# Refining a minibinder against a Streptomyces DUF6415 protein

The target was a DUF6415 family natural product biosynthesis protein from Streptomyces.

Target sequence: RRVHRSDDLLLRLGLPLPRRQRREKATPMLPDDATRISDRFRRATTHLMQVVPHRVATYPTEELRLLISLGDEQPTPDQAVAHLRRFALAVLAIIDLMGDDT

Starting binder: SLKEKFEKLKEEFEKEIDKFEKEDDEDEKEKIKKKIDKILKEMIKLLKEMGGDSDLLDIIEEIYEKMKKKGLDAKFTFENVFGLLYGVYKSLNN

Backbone model:
């Protein structure tokens, strides 16, 4: 898809970014709700970054980067379920990398 | 209403999490953990009744059970799972 490249080009040319990236258009999911969800994602990511490296054979760089990226995203209401699914699947993938502690 | 039921579960969750943090007795902490477990599972069931994405809710429940099996911190487990469920709830009401 071309959306990301178009945004980069607009930045390089000094043109205004699409509303979502630069302009303060409130997401329909209300700013306070989006902030609370993002804060929870960041806390979860921070905790996993402290625990996971000690319980895996190989440092899961891409998986942790994905969690960080998802915590920084602010989805619209139409994208909220897909965003939650992406974060939930990323968390599950990291949990599956850890050895059992039983 | 179903929304009112979820808001009541959320209040109960918040109260039990606060009790869990403040409790020093291991037997009492275990009772609180079982109550929180029940609340979270009732939230999952209720969100499915409200039309929440059943596959996503199954993924969240799998996360919950695996976090417990892997021995992750109990408070972290409860709050992470609640955060995901709350996200589903808000997506249904916005």
């Amino acid at each position: 898809r071309r959306v990301h490249r178009s945004d980069d080009l607009l930045l390089r040319l000094g043109l205004p970014l699409p509303r979502r990236q630069r302009r303060e258009k409130a997401t329909p999911m209300l700013p306070d709700d989006a902030t609370r969800i993002s804060d929870r994602f960041r806390r979860a990511t921070t905790h996993l970054m402290q625990v996971v490296p000690h319980r895996v054979a190989t440092y899961p760089t891409e998986e942790l980067r994905l969690l960080i990226s998802l915590g920084d995203e602010q989805p619209t209401p139409d994208q909220a379920v897909a965003h939650l699914r992406r974060f939930a699947l990323a968390v599950l993938a990291i949990i599956d990398l850890m050895g059992d502690d039983t | 209403s179903l929304k009112e039921k979820f808001e009541k579960l959320k209040e109960e969750f918040e109260k039990e999490i606060d009790k869990f943090e403040k409790e020093d007795d291991e037997d009492e902490k275990e009772k609180i953990k079982k109550k929180i477990d029940k609340i979270l599972k009732e939230m999952i069931k209720l969100l499915k009744e409200m039309g929440g994405d059943s596959d996503l809710l199954d993924i969240i429940e799998e996360i919950y059970e695996k976090m417990k099996k892997k021995g992750l911190d109990a408070k972290f487990t409860f709050e992470n799972v609640f955060g995901l469920l709350y996200g589903v709830y808000k997506s249904l009401n916005n």

All structures and effects on binding described here came from computational prediction, not laboratory measurement.

## Step 1: K70M

The starting binder served as the first reference, the design to beat. Its K70, in helix 3, formed a salt bridge with target D100, lay against I95, and hydrogen-bonded to R55 and the M98 backbone. The predictions suggested that the K70M variant bound far less strongly than the reference.

The model could not place it reliably on the target. Methionine keeps a long, flexible chain but lacks lysine's charged tip, so the salt bridge and side-chain hydrogen bonding were probably what mattered.

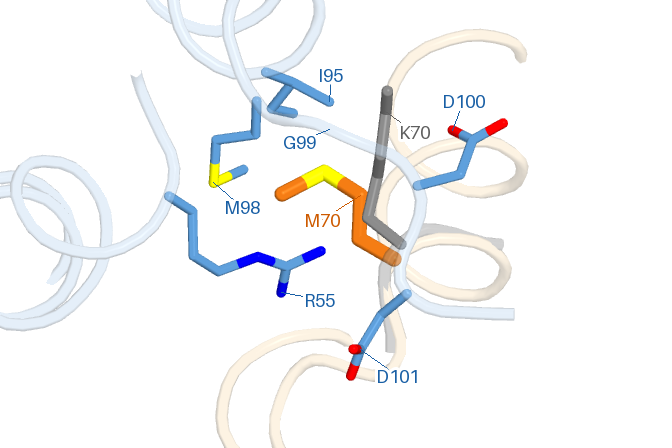
K70M overlaid on the reference pose near target R55, I95, M98 and D100, with the old side chain gray, the new one orange and target residues blue. Each close-up shows one of several predicted models, with close polar atoms joined by dashes; the text counts only contacts that most of the models share.

## Step 2: L56K and L72V

Binder L56, in helix 3, rested on target L84 and R85, while the loop residue L72 touched target M98. Against the reference, L56K with L72V was predicted to make a much poorer binder.

No trustworthy complex emerged. Lysine would bring a positive charge beside target R85, and the shorter valine might not reach M98. Either could have been responsible.

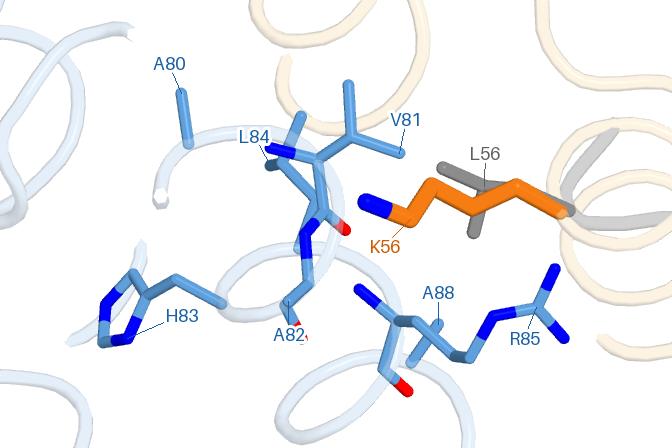
L56K overlaid on the reference pose near target V81, L84, R85 and A88.

## Step 3: G83A and Y86F

In binder helix 4, G83 only grazed target R40, and Y86 only grazed target D33. The binder with G83A and Y86F roughly matched the reference in predicted binding.

A83 settled against R40, while F86 had no consistent partner. Adding a methyl group and removing a hydroxyl at these marginal contacts apparently changed little overall, and neither substitution was kept.

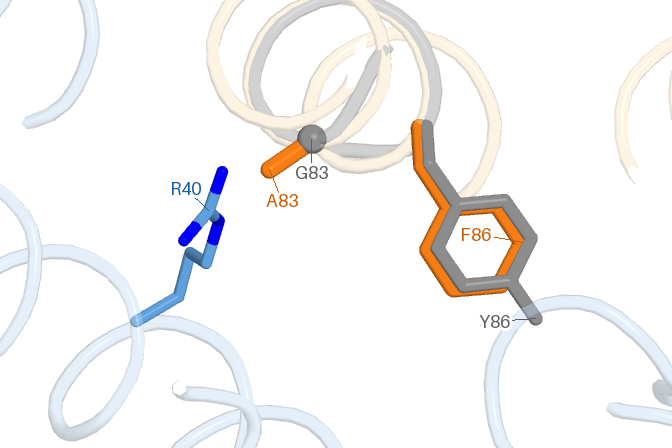
Y86F and G83A, shown with target R40.

## Step 4: I63A and G83L

Binder I63, in helix 3, sat against target A88, V91 and L92, and G83 lay just within reach of target R40. With I63A and G83L applied, predicted binding was sharply reduced.

The variant's placement was uncertain. Alanine would leave much of that hydrophobic patch uncovered, while leucine might crowd a spot that had held no side chain. The pairing left the blame unresolved.

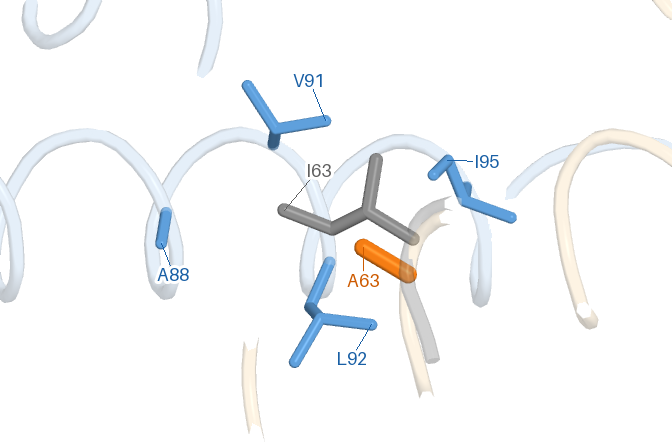
I63A, shown with target A88, V91, L92 and I95.

## Step 5: D53R and I59M

The binder's loop residue D53 brushed target V81 and R85, and I59, in helix 3, contacted target A88 and L89. Once D53R and I59M were made, binding was expected to be poorer.

M59 kept those partners and added R85, but R53 now lay close to that same target arginine. Binder F76 also lost touch with target A44. Repulsion between the arginines was a plausible cause, although the methionine was not tested alone.

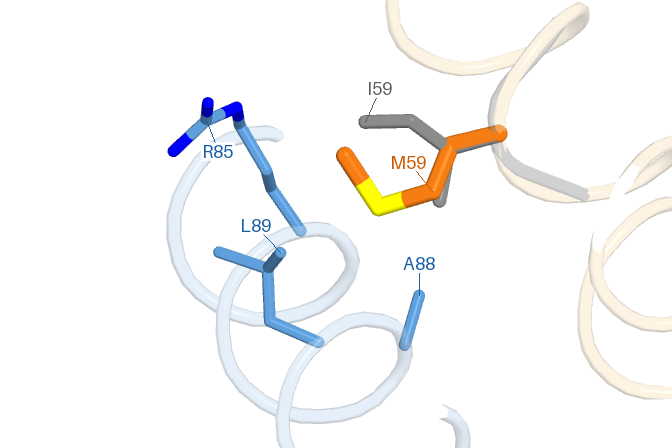
I59M, shown with target R85, A88 and L89.

## Step 6: L72A, E79K and L84E

Binder L72 touched target M98. In helix 4, E79 skimmed target R40, and binder L84 nestled against target F41 and F87. Predicted affinity with L72A, E79K and L84E was severely compromised.

The model found no convincing arrangement. Forcing a charged glutamate against phenylalanines was a likely cost, but so were shortening residue 72 and placing lysine near an arginine.

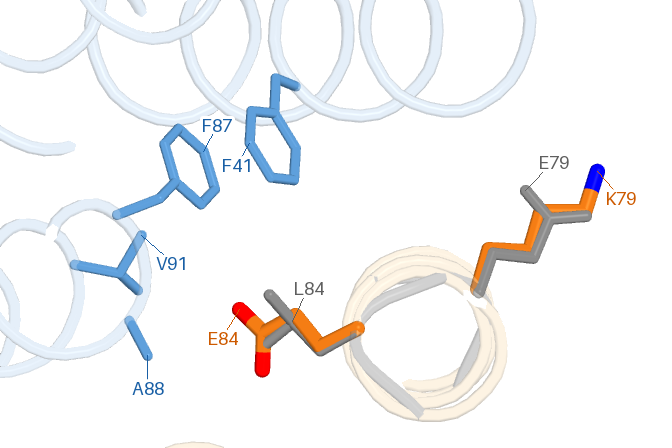
L84E and E79K overlaid on the reference pose, with target F41, F87, A88 and V91.

## Step 7: D53A, K70Q and E79S

Binder D53 lightly touched target V81 and R85, as E79 did target R40, while K70 held its salt bridge to target D100 and its neighboring hydrogen bonds. In the model, the variant with D53A, K70Q and E79S seemed to bind far less strongly than the reference.

It had no dependable pose. Glutamine can donate hydrogen bonds but cannot form a salt bridge, which fit the lesson of K70M. Removing acidic groups near target arginines may have added to the loss.

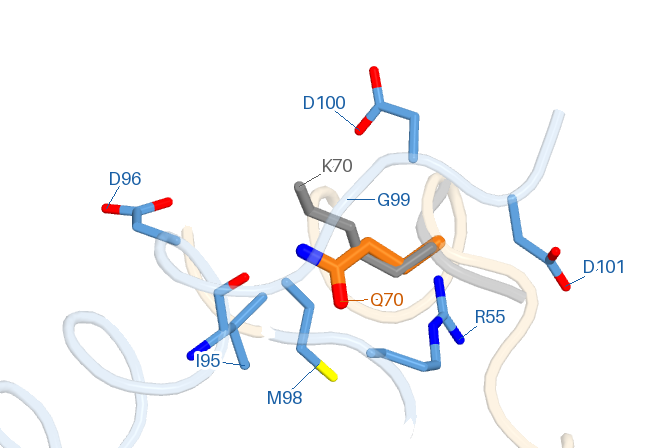
K70Q overlaid on the reference pose near target R55, I95, M98 and D100.

## Step 8: E62Q and K66W

Binder E62 and K66, both in helix 3, leaned on target L92, and K66 also paired with target D96. Relative to the reference, E62Q with K66W was predicted to leave a far poorer binder.

Again the complex could not be modelled with confidence. Tryptophan removed a complementary charge and added a bulky ring, making it a likelier culprit than the conservative glutamine.

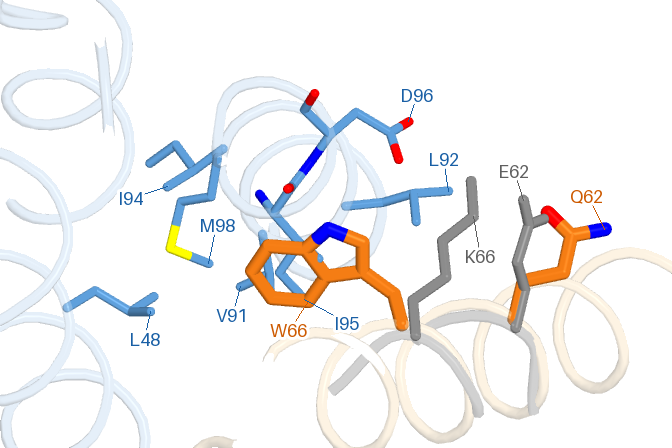
K66W and E62Q overlaid on the reference pose near target L92, I95 and D96.

## Step 9: K10R, G87Q and K90Y

Binder K10, in helix 1, had no lasting target contact. In helix 4, G87 just reached target L84, and K90 formed a salt bridge with target D33. The binder with K10R, G87Q and K90Y was predicted to outbind the reference by a wide margin, and it became the new reference.

The pose shifted. R10 hydrogen-bonded to the backbone of target S6 and touched S6 and L10. Q87 hydrogen-bonded to target R40 and lay against F41 and L84, while Y90 met target P16 and hydrogen-bonded to R19. Elsewhere, binder E14, K70 and E79 gained packing against target L9, M98 and L13, respectively, while binder F82 left target R40 and binder L84 left target F41.

Filling the space above a glycine and engaging the target's N-terminal stretch could both have helped, but no single substitution could be credited.

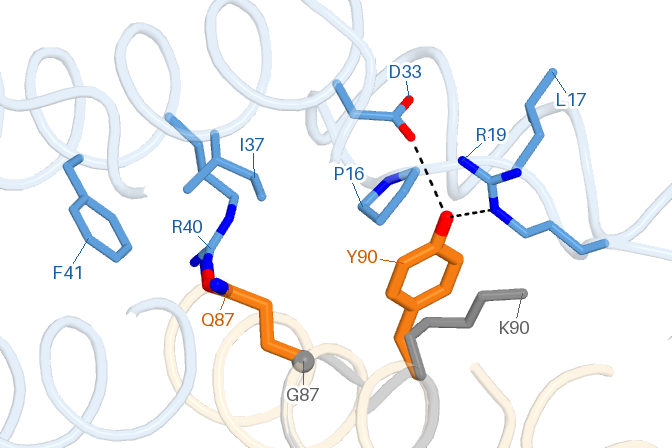
K90Y and G87Q, shown with target P16, R19, D33, R40 and F41.

## Step 10: E14M

Binder E14, in helix 1, hydrogen-bonded to the target's S6 backbone and touched L9, but sat near the like-charged D8. With E14M applied, computed binding was essentially maintained.

M14 lay against target R5, S6 and L9. Binder E21 gained a salt bridge to target R12, and binder R10 lost its packing on S6. Relief from repulsion may have offset the lost hydrogen bond. The reference kept E14.

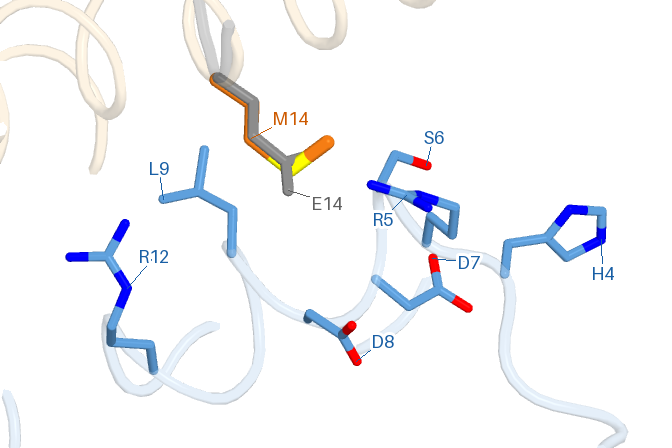
E14M, shown with target R5, S6, D8, L9 and R12.

## Step 11: E14L, Y90E and N94Y

Binder E14 contacted target S6 and L9, Y90 engaged target P16 and R19, and the terminal N94 rested on R19. With E14L, Y90E and N94Y made together, binding was expected to be much poorer.

The pose moved, and none of the new side chains held a steady contact. Binder R10 also let go of target S6, and Y86 of target L10. Since position 14 had tolerated methionine, losing the aromatic surface at 90 or enlarging 94 seemed the likelier explanation.

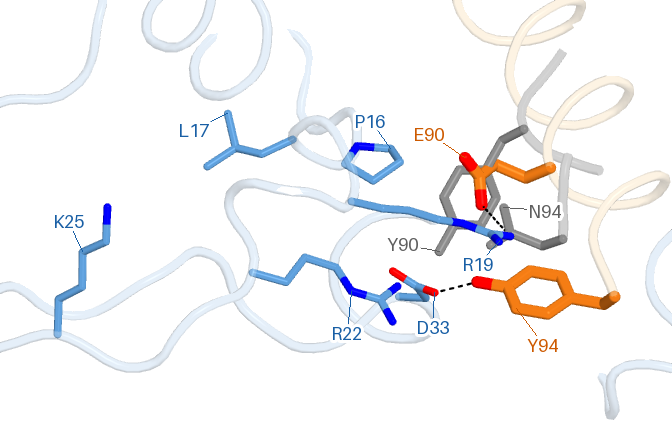
Y90E and N94Y, shown with target P16, R19, R22 and D33.

## Step 12: K3R, E62V and F82M

Binder K3, in helix 1, had no regular partner, and E62 touched target L92. F82, in helix 4, was tucked against target L9, L10, L13 and L15. Modelled affinity for the combination of K3R, E62V and F82M was compromised.

R3 stayed unengaged and V62 still touched L92, but M82 lost the leucine cluster. The pose changed, and binder R10 parted from target S6 and L10. Methionine was probably a poor stand-in for the broad, rigid ring, though its effect was not isolated.

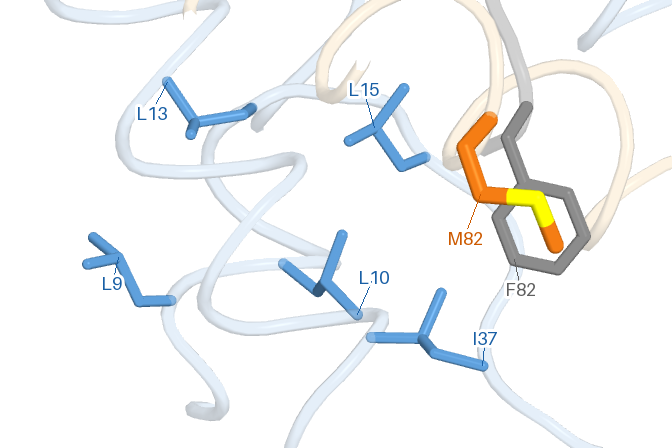
F82M, shown with target L9, L10, L13, L15 and I37.

## Step 13: N80V

Binder N80, in helix 4, made only glancing contact with target R40 and A44. The N80V variant seemed, by prediction, to bind more strongly than the reference, and took its place.

V80 fitted against A44, where a compact nonpolar side chain presumably suited the alanine better than a polar amide had. The pose also shifted. Binder R10 left target S6 and L10 for a salt bridge with D33, albeit near the positive R36, and binder E14 paired with R36. One small substitution had thus rearranged distant contacts, which may have shared in the gain.

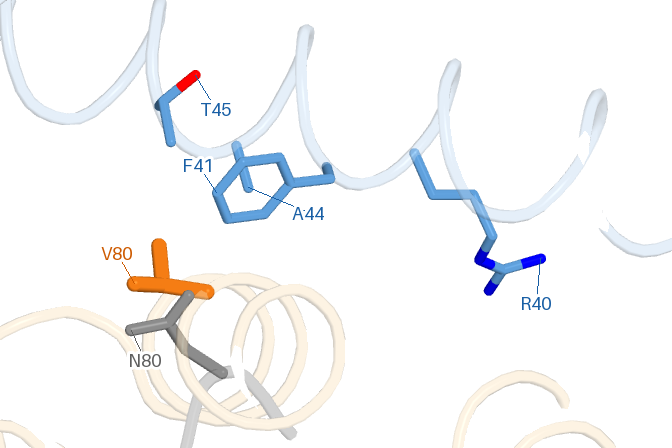
N80V, shown with target R40, F41, A44 and T45.

## Step 14: K70R and G83L

Binder K70 still paired with target D100 and contacted R55, I95 and M98, while G83 now grazed target F41. Against the reference, K70R with G83L was predicted to give a much poorer binder.

R70 kept hydrogen bonds to R55 and M98 and added one to the I95 backbone, but its salt bridge moved from D100 to D96. L83 pressed on target R40 and F41. The pose shifted, and although binder Q87 gained contact with F41, the salt bridges from binder R10 and E14 to target D33 and R36 disappeared.

Arginine's different geometry could have displaced the binder, as could the bulk of leucine, which had also featured in step 4.

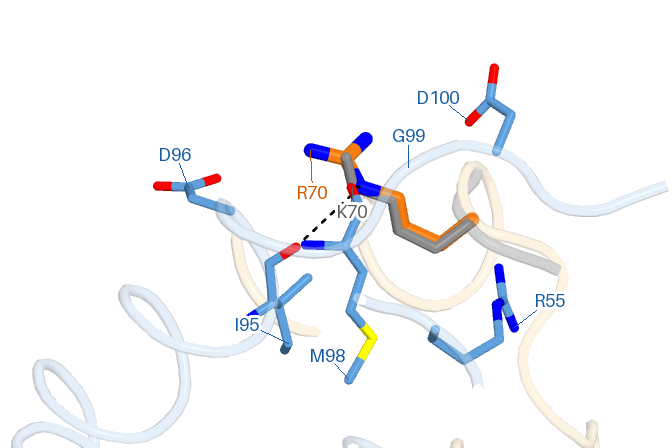
K70R, shown with target R55, I95, D96, M98 and D100.

## Step 15: F76W and L84F

In helix 4, binder F76 lay on target A44 and H47, and binder L84 on target F41 and F87. The binder with F76W and L84F outperformed the reference in the prediction and replaced it.

W76 kept the same partners, while F84 spread across target F41, L84, F87, A88 and V91. Binder Y86 gained target A34, Q87 gained F41, and E14 formed a salt bridge with target R40 as binder D18 lost one. Fuller occupation of the hydrophobic pocket by F84 was an appealing explanation, but tryptophan may also have contributed.

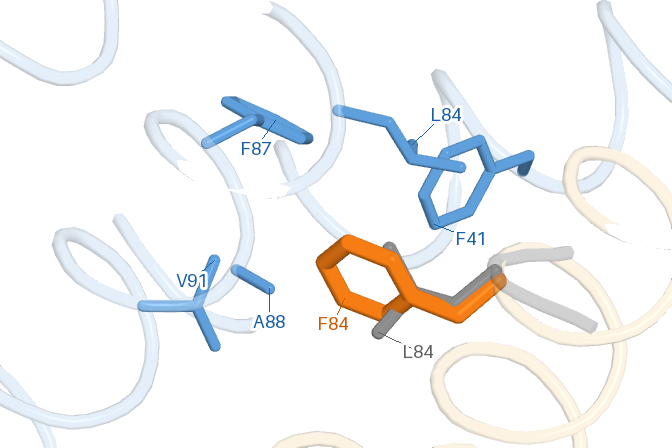
L84F, shown with target F41, L84, F87, A88 and V91.

## Step 16: Y90L

Binder Y90 by now rested on target A34. With Y90L applied, predicted binding was maintained.

L90 touched the same alanine, suggesting that in this pose a nonpolar surface sufficed without the ring or hydroxyl. The reference retained tyrosine.

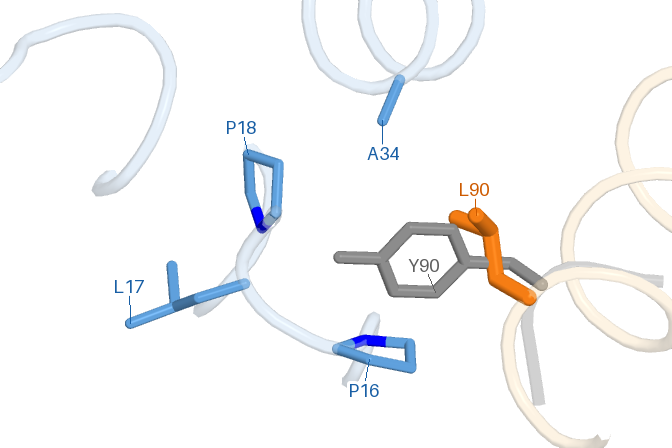
Y90L, shown with target P16, L17, P18 and A34.

## Step 17: L56M and K66L

Binder L56 contacted target L84 and R85, and K66 formed a salt bridge with target D96. When L56M and K66L were made, binding was expected to be far poorer.

M56 added target A88, and L66 lay against target L92, I95 and D96. Binder I59 picked up target R85, while K70 packed against target D96 instead of D100. The extra packing apparently could not make up for the missing salt bridge. That reading agreed with step 8, though K66 was never changed alone.

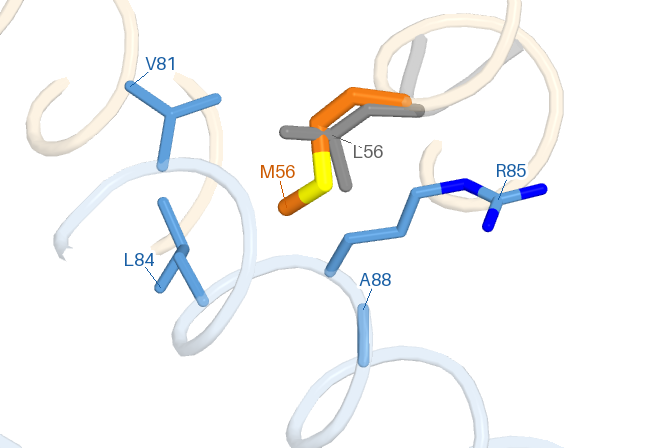
L56M, shown with target V81, L84, R85 and A88.

## Step 18: E62H

Binder E62 leaned on target L92. Predicted affinity with E62H was essentially unaltered.

H62 made the same contact, so the negative charge seemed dispensable here. The reference stayed as it was.

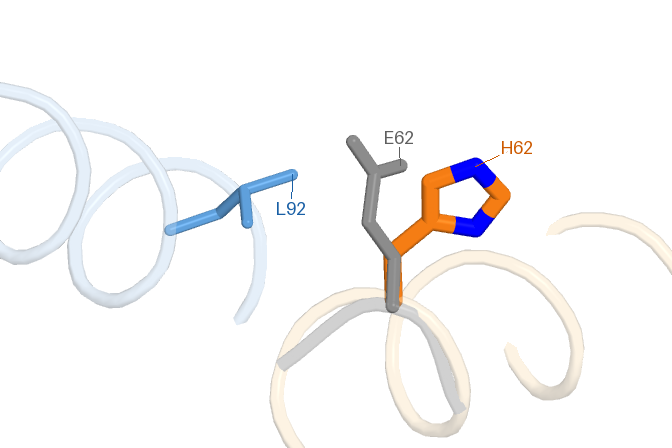
E62H, shown with target L92.

## The resulting design

The best design came from step 15 and carried K10R, F76W, N80V, L84F, G87Q and K90Y. It was predicted to bind far better than the starting binder, with a confidently modelled interface.

Final binder: SLKEKFEKLREEFEKEIDKFEKEDDEDEKEKIKKKIDKILKEMIKLLKEMGGDSDLLDIIEEIYEKMKKKGLDAKWTFEVVFGFLYQVYYSLNN

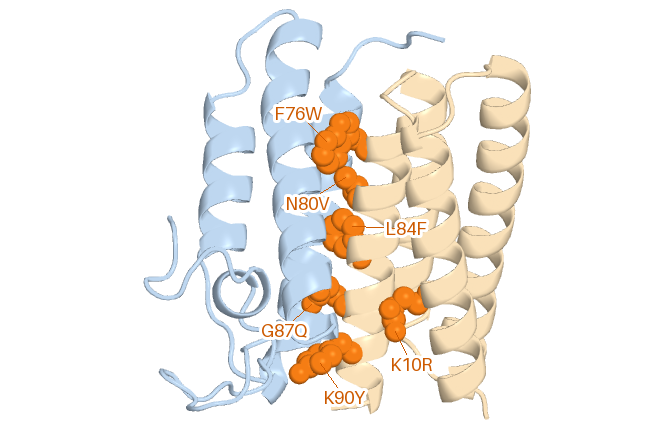
The whole final complex, with the target pale blue, the binder pale orange and the side chains that differ from the start as orange spheres.

## What this target wants

The predictions favored a hydrophobic core supplied by binder helices 3 and 4. L56, I59, I63 and M67 covered the target helix from L84 to I95, and L72 reached target M98. Phenylalanine at binder position 84 filled the pocket around target F41 and F87, with Q87 alongside. A small nonpolar residue at 80 and an aromatic one at 76 suited target A44, while F82 and Y86 covered target I37.

Around this core, the predictions favored complementary charges: lysines at binder 66 and 70 for target D96 and D100, arginine at 10 for D33, and acidic residues at 14, 53 and 79 for R36, R40 and R85. Binder position 62 tolerated histidine, and position 90 leucine.

The clearest thing to avoid was removing the charge of K70. Evidence from combined substitutions also argued against replacing K66, shrinking the hydrophobic contacts, placing leucine at 83, burying a charge at 84, or putting positive residues beside target R85.